# Design review of an antibody Fv against an Actinomycetes YdhG-like domain-containing protein

Target sequence: MGDVDKILEKGGALTRQVHELLLELFPDAVLTADDENIGYGTTTGYKGLKFTVAPFSGYVRLGIAGGAALDDPANLMQGTGKVHRHLKVRSAGQLADPALRDLLAAALE

Starting Fv: VH: QVQLVQSGAEVKKPGASVKVSCKASGYTFTDYAMHWVRQAPGQGLEWMGYINPEDGETNYHQNFKDRVTMTRDTSISTAYMELSRLRSDDTAVYYCARNRSAFSPLGQLDPWGQGTTVTVSS VL: DIVMSQSPSSLSASVGDRVTITCKSSQSVFNEDWGQNSLAWYQQKPGKSPKLLIYWGDSLQSGVPDRFSGSGSGTDFTLTISSLQPEDFATYYCQQGKTPITFGQGTKLEIK

Predicted structure:
Amino acid sequence: MGDVDKILEKGGALTRQVHELLLELFPDAVLTADDENIGYGTTTGYKGLKFTVAPFSGYVRLGIAGGAALDDPANLMQGTGKVHRHLKVRSAGQLADPALRDLLAAALE
Amino acid sequence: QVQLVQSGAEVKKPGASVKVSCKASGYTFTDYAMHWVRQAPGQGLEWMGYINPEDGETNYHQNFKDRVTMTRDTSISTAYMELSRLRSDDTAVYYCARNRSAFSPLGQLDPWGQGTTVTVSS
Amino acid sequence: DIVMSQSPSSLSASVGDRVTITCKSSQSVFNEDWGQNSLAWYQQKPGKSPKLLIYWGDSLQSGVPDRFSGSGSGTDFTLTISSLQPEDFATYYCQQGKTPITFGQGTKLEIK
Repeated sequence: MGDVDKILEKGGALTRQVHELLLELFPDAVLTADDENIGYGTTTGYKGLKFTVAPFSGYVRLGIAGGAALDDPANLMQGTGKVHRHLKVRSAGQLADPALRDLLAAALE
Repeated sequence: QVQLVQSGAEVKKPGASVKVSCKASGYTFTDYAMHWVRQAPGQGLEWMGYINPEDGETNYHQNFKDRVTMTRDTSISTAYMELSRLRSDDTAVYYCARNRSAFSPLGQLDPWGQGTTVTVSS
Repeated sequence: DIVMSQSPSSLSASVGDRVTITCKSSQSVFNEDWGQNSLAWYQQKPGKSPKLLIYWGDSLQSGVPDRFSGSGSGTDFTLTISSLQPEDFATYYCQQGKTPITFGQGTKLEIK
């Protein structure tokens, strides 16, 4: 069982659903994990990172590298940093929102 | 278990060089930056720099830039710090310490190696 | 370099006491890229390496007892030990994580 699998097991069904959406949009993602996050990037490690996923009580934190520079017409993102953003996924219904898919696709361009 | 194990104590004369090793286990070595921090006897902690083991990029504190070289061997999950032109005030315990997060660039260090005592005396 | 100033430099206390240690930085340690305070607290016992207690200013490291807590933002930070235990007598360091990384001078906590 790899480090990614440990986080998916800890996070349960919602974390798996976020993970599967990211792999749908980013099938060539290089996956890494630390004790808290799965990272999705063009390479291992910090360089090339596009997304992170961390399970929390009641939600999944979906981190978006460089998210501050993206157009966010549906106001989905949170955070106050100059470069990175995140959003909190509390239900599977949020993953069906086409505005979310559009945002995640824009982060990959 | 995540572990950083450093090479043993060294005694050097002024003008010599020392190379300290730090072997990592229990995690993917290339995913985390490795920092080096020293502590002179009875003194506080002094950051020397870090290496990104994935690509070998380094960032050195200006005070050490001309004398320090940080390298790694990814095949044996080992980081190295070499300090040249040693002086008596380089006597210290030298620590390697991993960046806590794989996904943020800087900050908090966990775990630390056990430390390597380097004594510089004539 | 960002200067980190700890107060007090030393402190005597009894088991069971509530202890606070402060750390002030010469500039904000808020990491604007990540939206987090880049501030850590470490415990160090004689002859041992430092141990991380608190990261991002207020987050408790795994395995650290919950009598330790961190608070503050920007330039002013506090480490609190809510009920001092015999194993807590050590030197404590704050550290900011913006390059170049700097540490406070340390606070020695001694048994009274």

The site on this YdhG-like protein combined short strands with an acidic turn at Asp34 to Glu36, a loop around Tyr46 and another loop at Thr80 to His84. At the start, VH Phe103 lay across the strands, VH Arg100 paired with target Glu36, and CDR-L1 reached target Lys82 to His84. Binder residues are marked VH or VL, unmarked residues belong to the target, and numbering is sequential along each chain. All structures and all changes in binding described here were computed, not measured.

1. The opening step made VL P100S in CDR-L3, where the proline had no lasting contact with the target. Much tighter binding was computed, and this design became the baseline, the one to beat. The serine made no lasting contact either, but the Fv shifted on the target. VH Asn52 gained a hydrogen bond to Tyr46 and VH Asp55 a salt bridge to Lys47, while VL Glu32 lost its backbone bond to Lys82. The effect was probably indirect, with a less constrained loop letting the Fv settle differently.

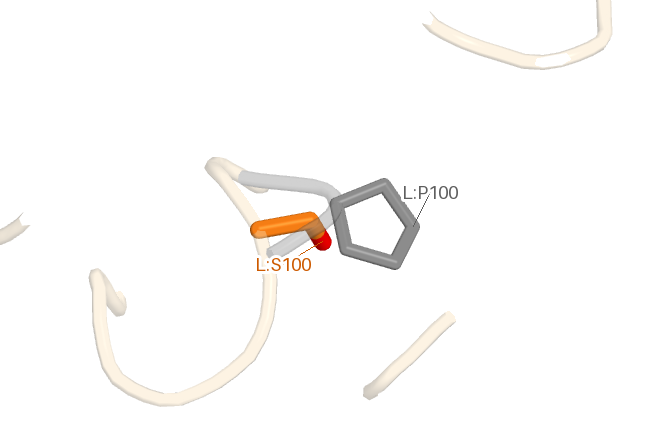
VL P100S, with the old binder laid onto the new pose, the old side chain gray and the new one orange; target residues, blue in close-ups, are too distant to appear here. Only one of the repeated predictions is pictured each time, with dashes for its possible hydrogen bonds; the discussion ignores those that don't recur across predictions.

2. VH E54L replaced a CDR-H2 glutamate that only grazed Thr44. The variant was modelled as an improved binder and was kept. The leucine merely brushed Thr43 and Thr44, so the contacts explained little. Removing a charge with no partner may have lowered the cost of excluding water from this edge of the site.

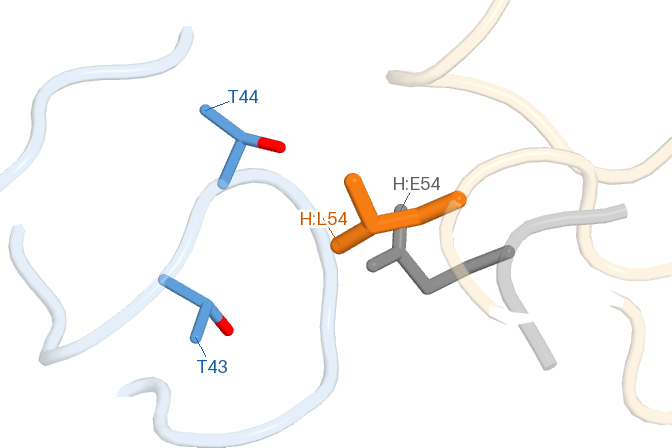
VH E54L beside target Thr43 and Thr44.

3. This step combined VH A33N, at a CDR-H1 alanine with no stable contact, and VH E57D, at a CDR-H2 glutamate paired with Lys47. Predicted binding improved, and both edits entered the baseline. VH Asn33 lay against Tyr46 and hydrogen-bonded to it, while VH Asp57 kept the salt bridge. VH Arg100 also gained a bridge to Asp35. The new hold on Tyr46 was a plausible cause, though this step alone could not separate the edits.

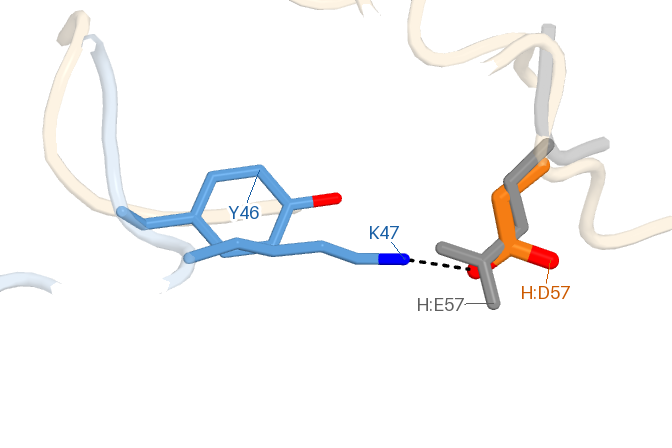
VH E57D with target Tyr46 and Lys47.

4. VH S104Y changed a CDR-H3 serine that skimmed Tyr46, and VL W56R changed a CDR-L2 tryptophan resting on Glu36. The predicted direction for binding was downward, and neither edit was kept. The tyrosine hydrogen-bonded to Arg61 and the arginine paired with Glu36, but VH Asp31 lost its contacts with Thr32 and Thr44, and the bonds around Tyr46 were rearranged. Either edit may have disturbed more than it added.

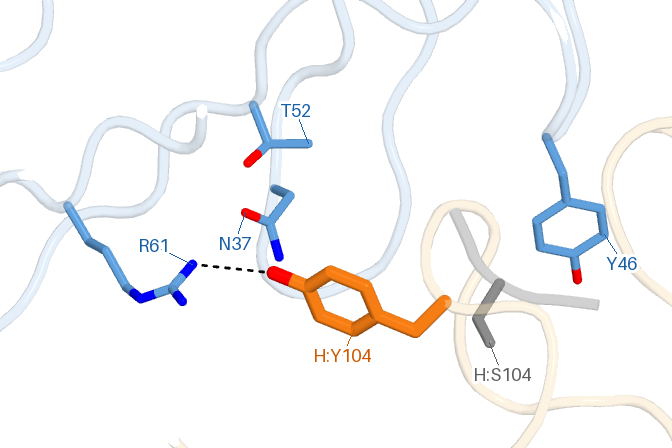
VH S104Y among target Asn37, Tyr46, Thr52 and Arg61.

5. VH D57E restored glutamate where the aspartate formed a salt bridge with Lys47. With it, the Fv was predicted to grip the target about the same, so the baseline retained aspartate. The bridge persisted, suggesting that the flexible lysine could meet an acid of either length. This also pointed to VH A33N as the likelier source of the predicted gain in step 3.

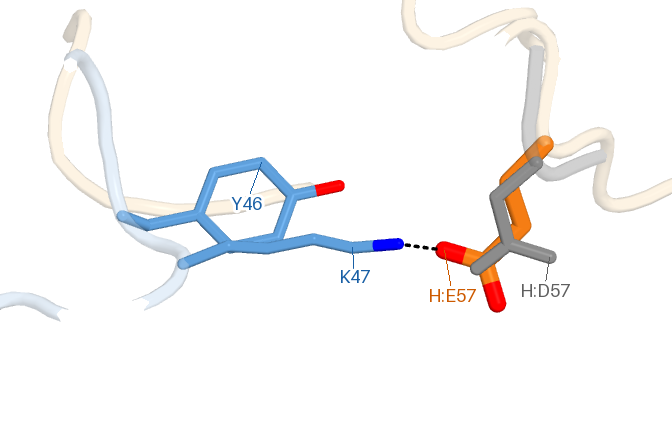
VH D57E with target Tyr46 and Lys47.

6. VH D31E lengthened a CDR-H1 aspartate that touched Thr32 and hydrogen-bonded to Thr44, while VL N31D altered a CDR-L1 asparagine with no regular contact. The variant was expected to bind more tightly than the baseline, and both edits were carried forward. VH Glu31 lay against both threonines without the hydrogen bond, and VL Asp31 still had no steady partner. Longer reach in VH or an indirect effect on CDR-L1 could have been responsible.

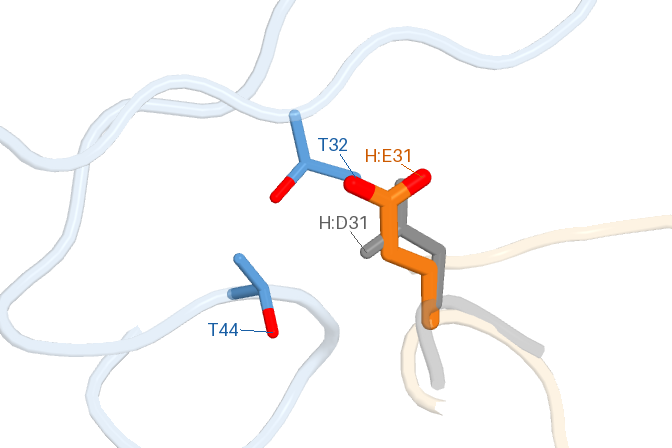
VH D31E with target Thr32 and Thr44.

7. VH E31D shortened the glutamate lying against Thr32 and Thr44, and VH N52D put a charge on the CDR-H2 residue that hydrogen-bonded to Tyr46. Much weaker binding was computed, and the pair was dropped. VH Asp52 kept the bond and added a bridge to Lys47, but VH Asp31 reached only Thr32, and VH Arg100 lost Asp35. Another acid near a lysine already served by VH Asp55 and Asp57 may have crowded like charges, although the reversal at VH position 31 could also have contributed.

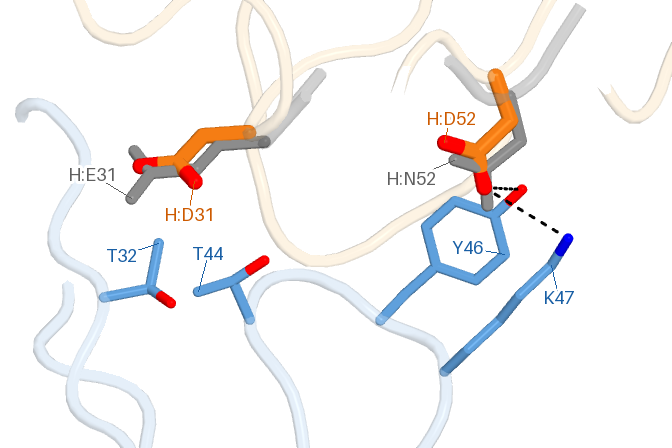
VH E31D and N52D with target Thr32, Thr44, Tyr46 and Lys47.

8. VH S104W returned to the serine in slight contact with Tyr46. The variant behaved in the model as a poorer binder, and the baseline stood. The tryptophan settled on Thr52, but VH Ala102 lost its backbone bond to Tyr46 and VL Trp34 lost its bond to Arg61. A large aromatic here seemed to displace neighbouring contacts, a reading consistent with step 4.

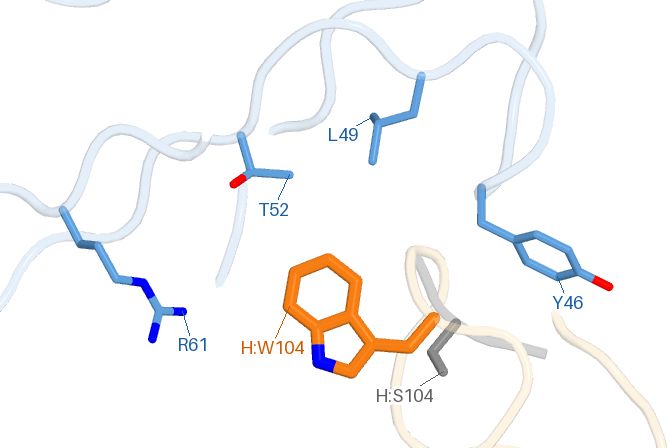
VH S104W among target Tyr46, Leu49, Thr52 and Arg61.

9. VH S101M replaced a CDR-H3 serine that scarcely reached Asp34. Predicted binding held, and the edit was not adopted. The methionine engaged Asp34 no more closely. Elsewhere, the bridge to Asp35 and the backbone bond to Tyr46 lapsed, VH Phe103 reached Ala33, and VL Trp56 replaced VL Tyr55 in bonding to Glu36. These changes apparently balanced out.

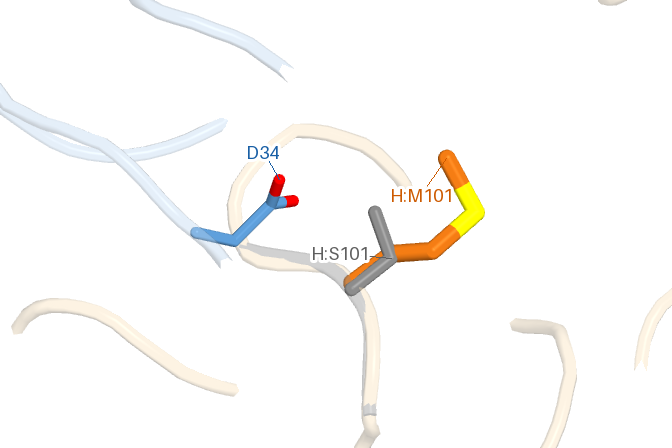
VH S101M beside target Asp34.

10. VH Y32E and VH A102D changed two residues that rested on Asp34; the alanine also made backbone hydrogen bonds to Asp34 and Tyr46. Computed binding moved sharply downward, and both edits were discarded. No reliable pose emerged, so new contacts could not be assigned. Repulsion between the added acids and the target's acidic turn was a reasonable explanation, with the share of each edit unknown.

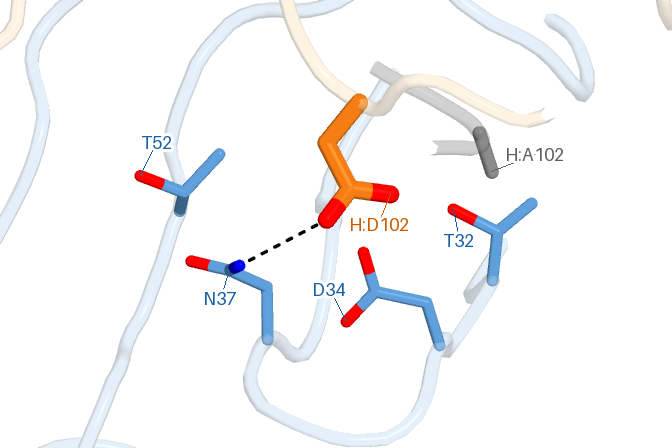
VH A102D with target Thr32, Asp34, Asn37 and Thr52.

11. VH P105F exchanged the CDR-H3 proline that sat against Tyr46. With this edit, the Fv was predicted to grip the target far worse, so proline stayed. The phenylalanine also lay against Tyr46, and the contacts did not account for the difference. The loop may have needed proline's rigidity, or lacked room for a larger ring.

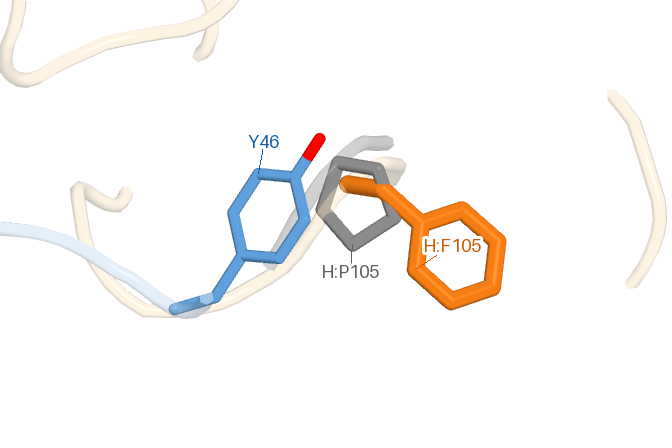
VH P105F beside target Tyr46.

12. VL E32R reversed the charge of a CDR-L1 glutamate that lightly brushed Thr80 and Gly81. The variant was expected to bind about as well as the baseline, which was left unchanged. The arginine leaned on Thr80 but formed no salt bridge. Neither residue had a charged partner in this pose, which probably explained the tolerance.

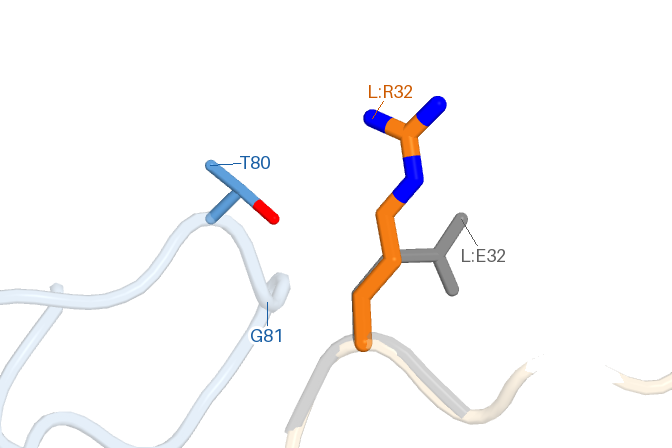
VL E32R with target Thr80 and Gly81.

13. VH A102Y enlarged the CDR-H3 alanine that nestled against Asp34 and bonded through its backbone to Asp34 and Tyr46. Far weaker binding was computed, and the edit was set aside. The tyrosine spread over Thr32 to Asp34 and hydrogen-bonded to the backbone of Asn37 to Gly39. However, VH Asn33 and Asn52 both lost their bonds to Tyr46, and VH Tyr32 left Asp34. Making room for the ring apparently pulled the other VH loops off their partners.

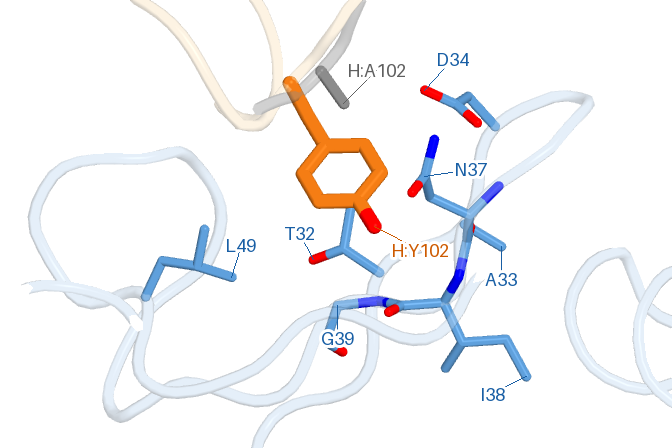
VH A102Y among target Thr32, Ala33, Asp34, Asn37, Ile38, Gly39 and Leu49.

14. VH D55Y replaced a CDR-H2 aspartate that lay along Lys47 and formed a salt bridge with it. The variant was modelled as a compromised binder and was not kept. The tyrosine still touched Lys47 and added a hydrogen bond to Thr43, but this probably did not repay the lost charge pair.

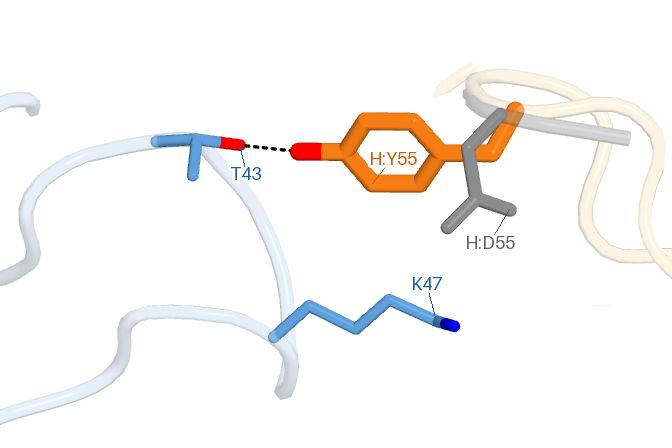
VH D55Y with target Thr43 and Lys47.

15. VH P105I put a branched aliphatic side chain in place of the proline against Tyr46. Predicted binding worsened, though less than with phenylalanine, and the baseline stood. Isoleucine preserved the contact with Tyr46. Taken with step 11, this suggested that proline's compact shape or backbone constraint mattered beyond hydrophobic contact alone.

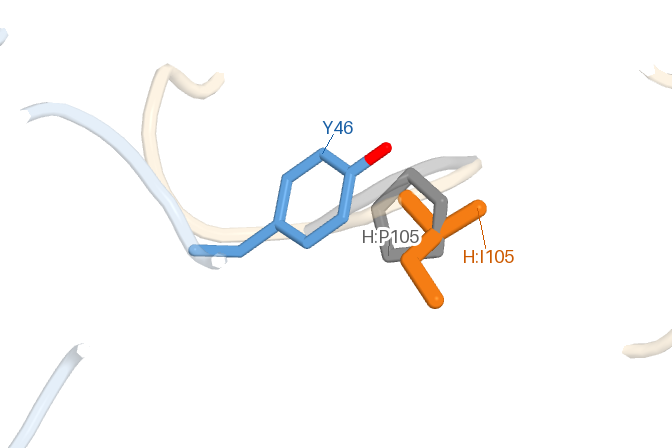
VH P105I beside target Tyr46.

16. VH L54K placed a positive charge where leucine grazed Thr43 and Thr44. The predicted direction was steeply downward, and leucine was retained. The lysine hydrogen-bonded to both threonines, but VH Glu31 lost Thr44 and VH Arg100 lost Asp35. Since leucine outperformed both glutamate and lysine, charge seemed costly here, and a positive one may also have been repelled by Lys47.

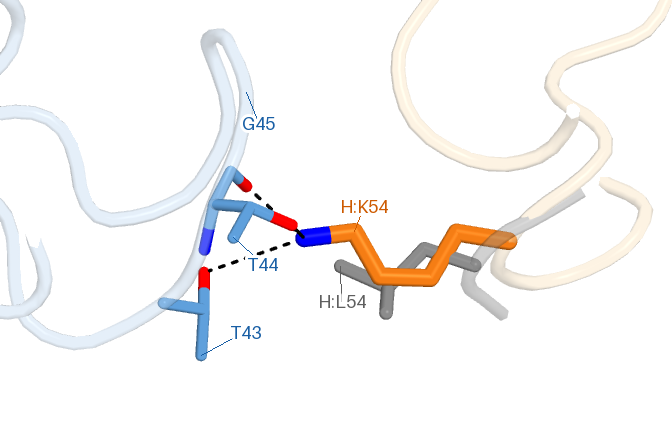
VH L54K with target Thr43, Thr44 and Gly45.

The best design was the baseline set in step 6, carrying VH D31E, A33N, E54L and E57D with VL N31D and P100S. It was predicted to bind far better than the starting Fv, and its interface was modelled with confidence.

Final Fv: VH: QVQLVQSGAEVKKPGASVKVSCKASGYTFTEYNMHWVRQAPGQGLEWMGYINPLDGDTNYHQNFKDRVTMTRDTSISTAYMELSRLRSDDTAVYYCARNRSAFSPLGQLDPWGQGTTVTVSS VL: DIVMSQSPSSLSASVGDRVTITCKSSQSVFDEDWGQNSLAWYQQKPGKSPKLLIYWGDSLQSGVPDRFSGSGSGTDFTLTISSLQPEDFATYYCQQGKTSITFGQGTKLEIK

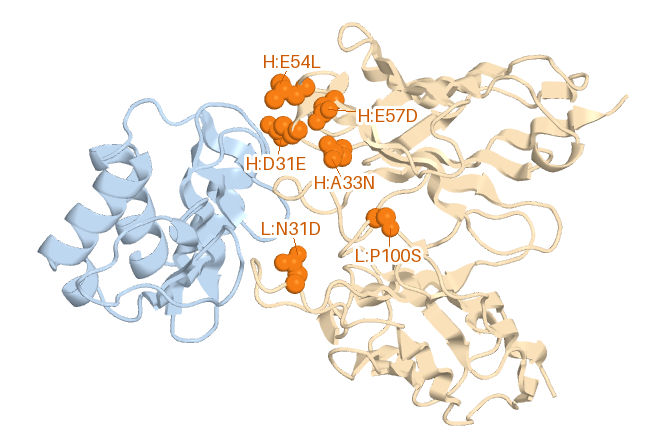
The whole final complex, with the target pale blue, the binder pale orange and the side chains that differ from the start shown as orange spheres.

The predictions favored a binder built around target Tyr46 and Lys47. Tyr46 was best met by neutral hydrogen-bonding side chains, VH Asn33 and Asn52, with VH Pro105 against it. Lys47 suited acids at VH positions 55 and 57, the latter either aspartate or glutamate. VH Phe103 supplied an aromatic cover for the strands, VH Arg100 and VL Tyr55 engaged the acidic turn, and VL Asp33 held the loop ending at His84, although none of these was tested by an edit. The favored design also had a small alanine at VH 102, an uncharged leucine at VH 54, serine in place of proline at VL 100, and VH Glu31 together with VL Asp31. VH 101 and VL 32 each tolerated the one substitution tried.

The predictions argued against large aromatics at VH 102 or 104, replacing VH Pro105, a charge at VH 54, and added acids facing Asp34. New contacts repeatedly came with weaker predicted binding when existing ones were lost, so the favored side chains were those that fitted without unsettling their neighbours.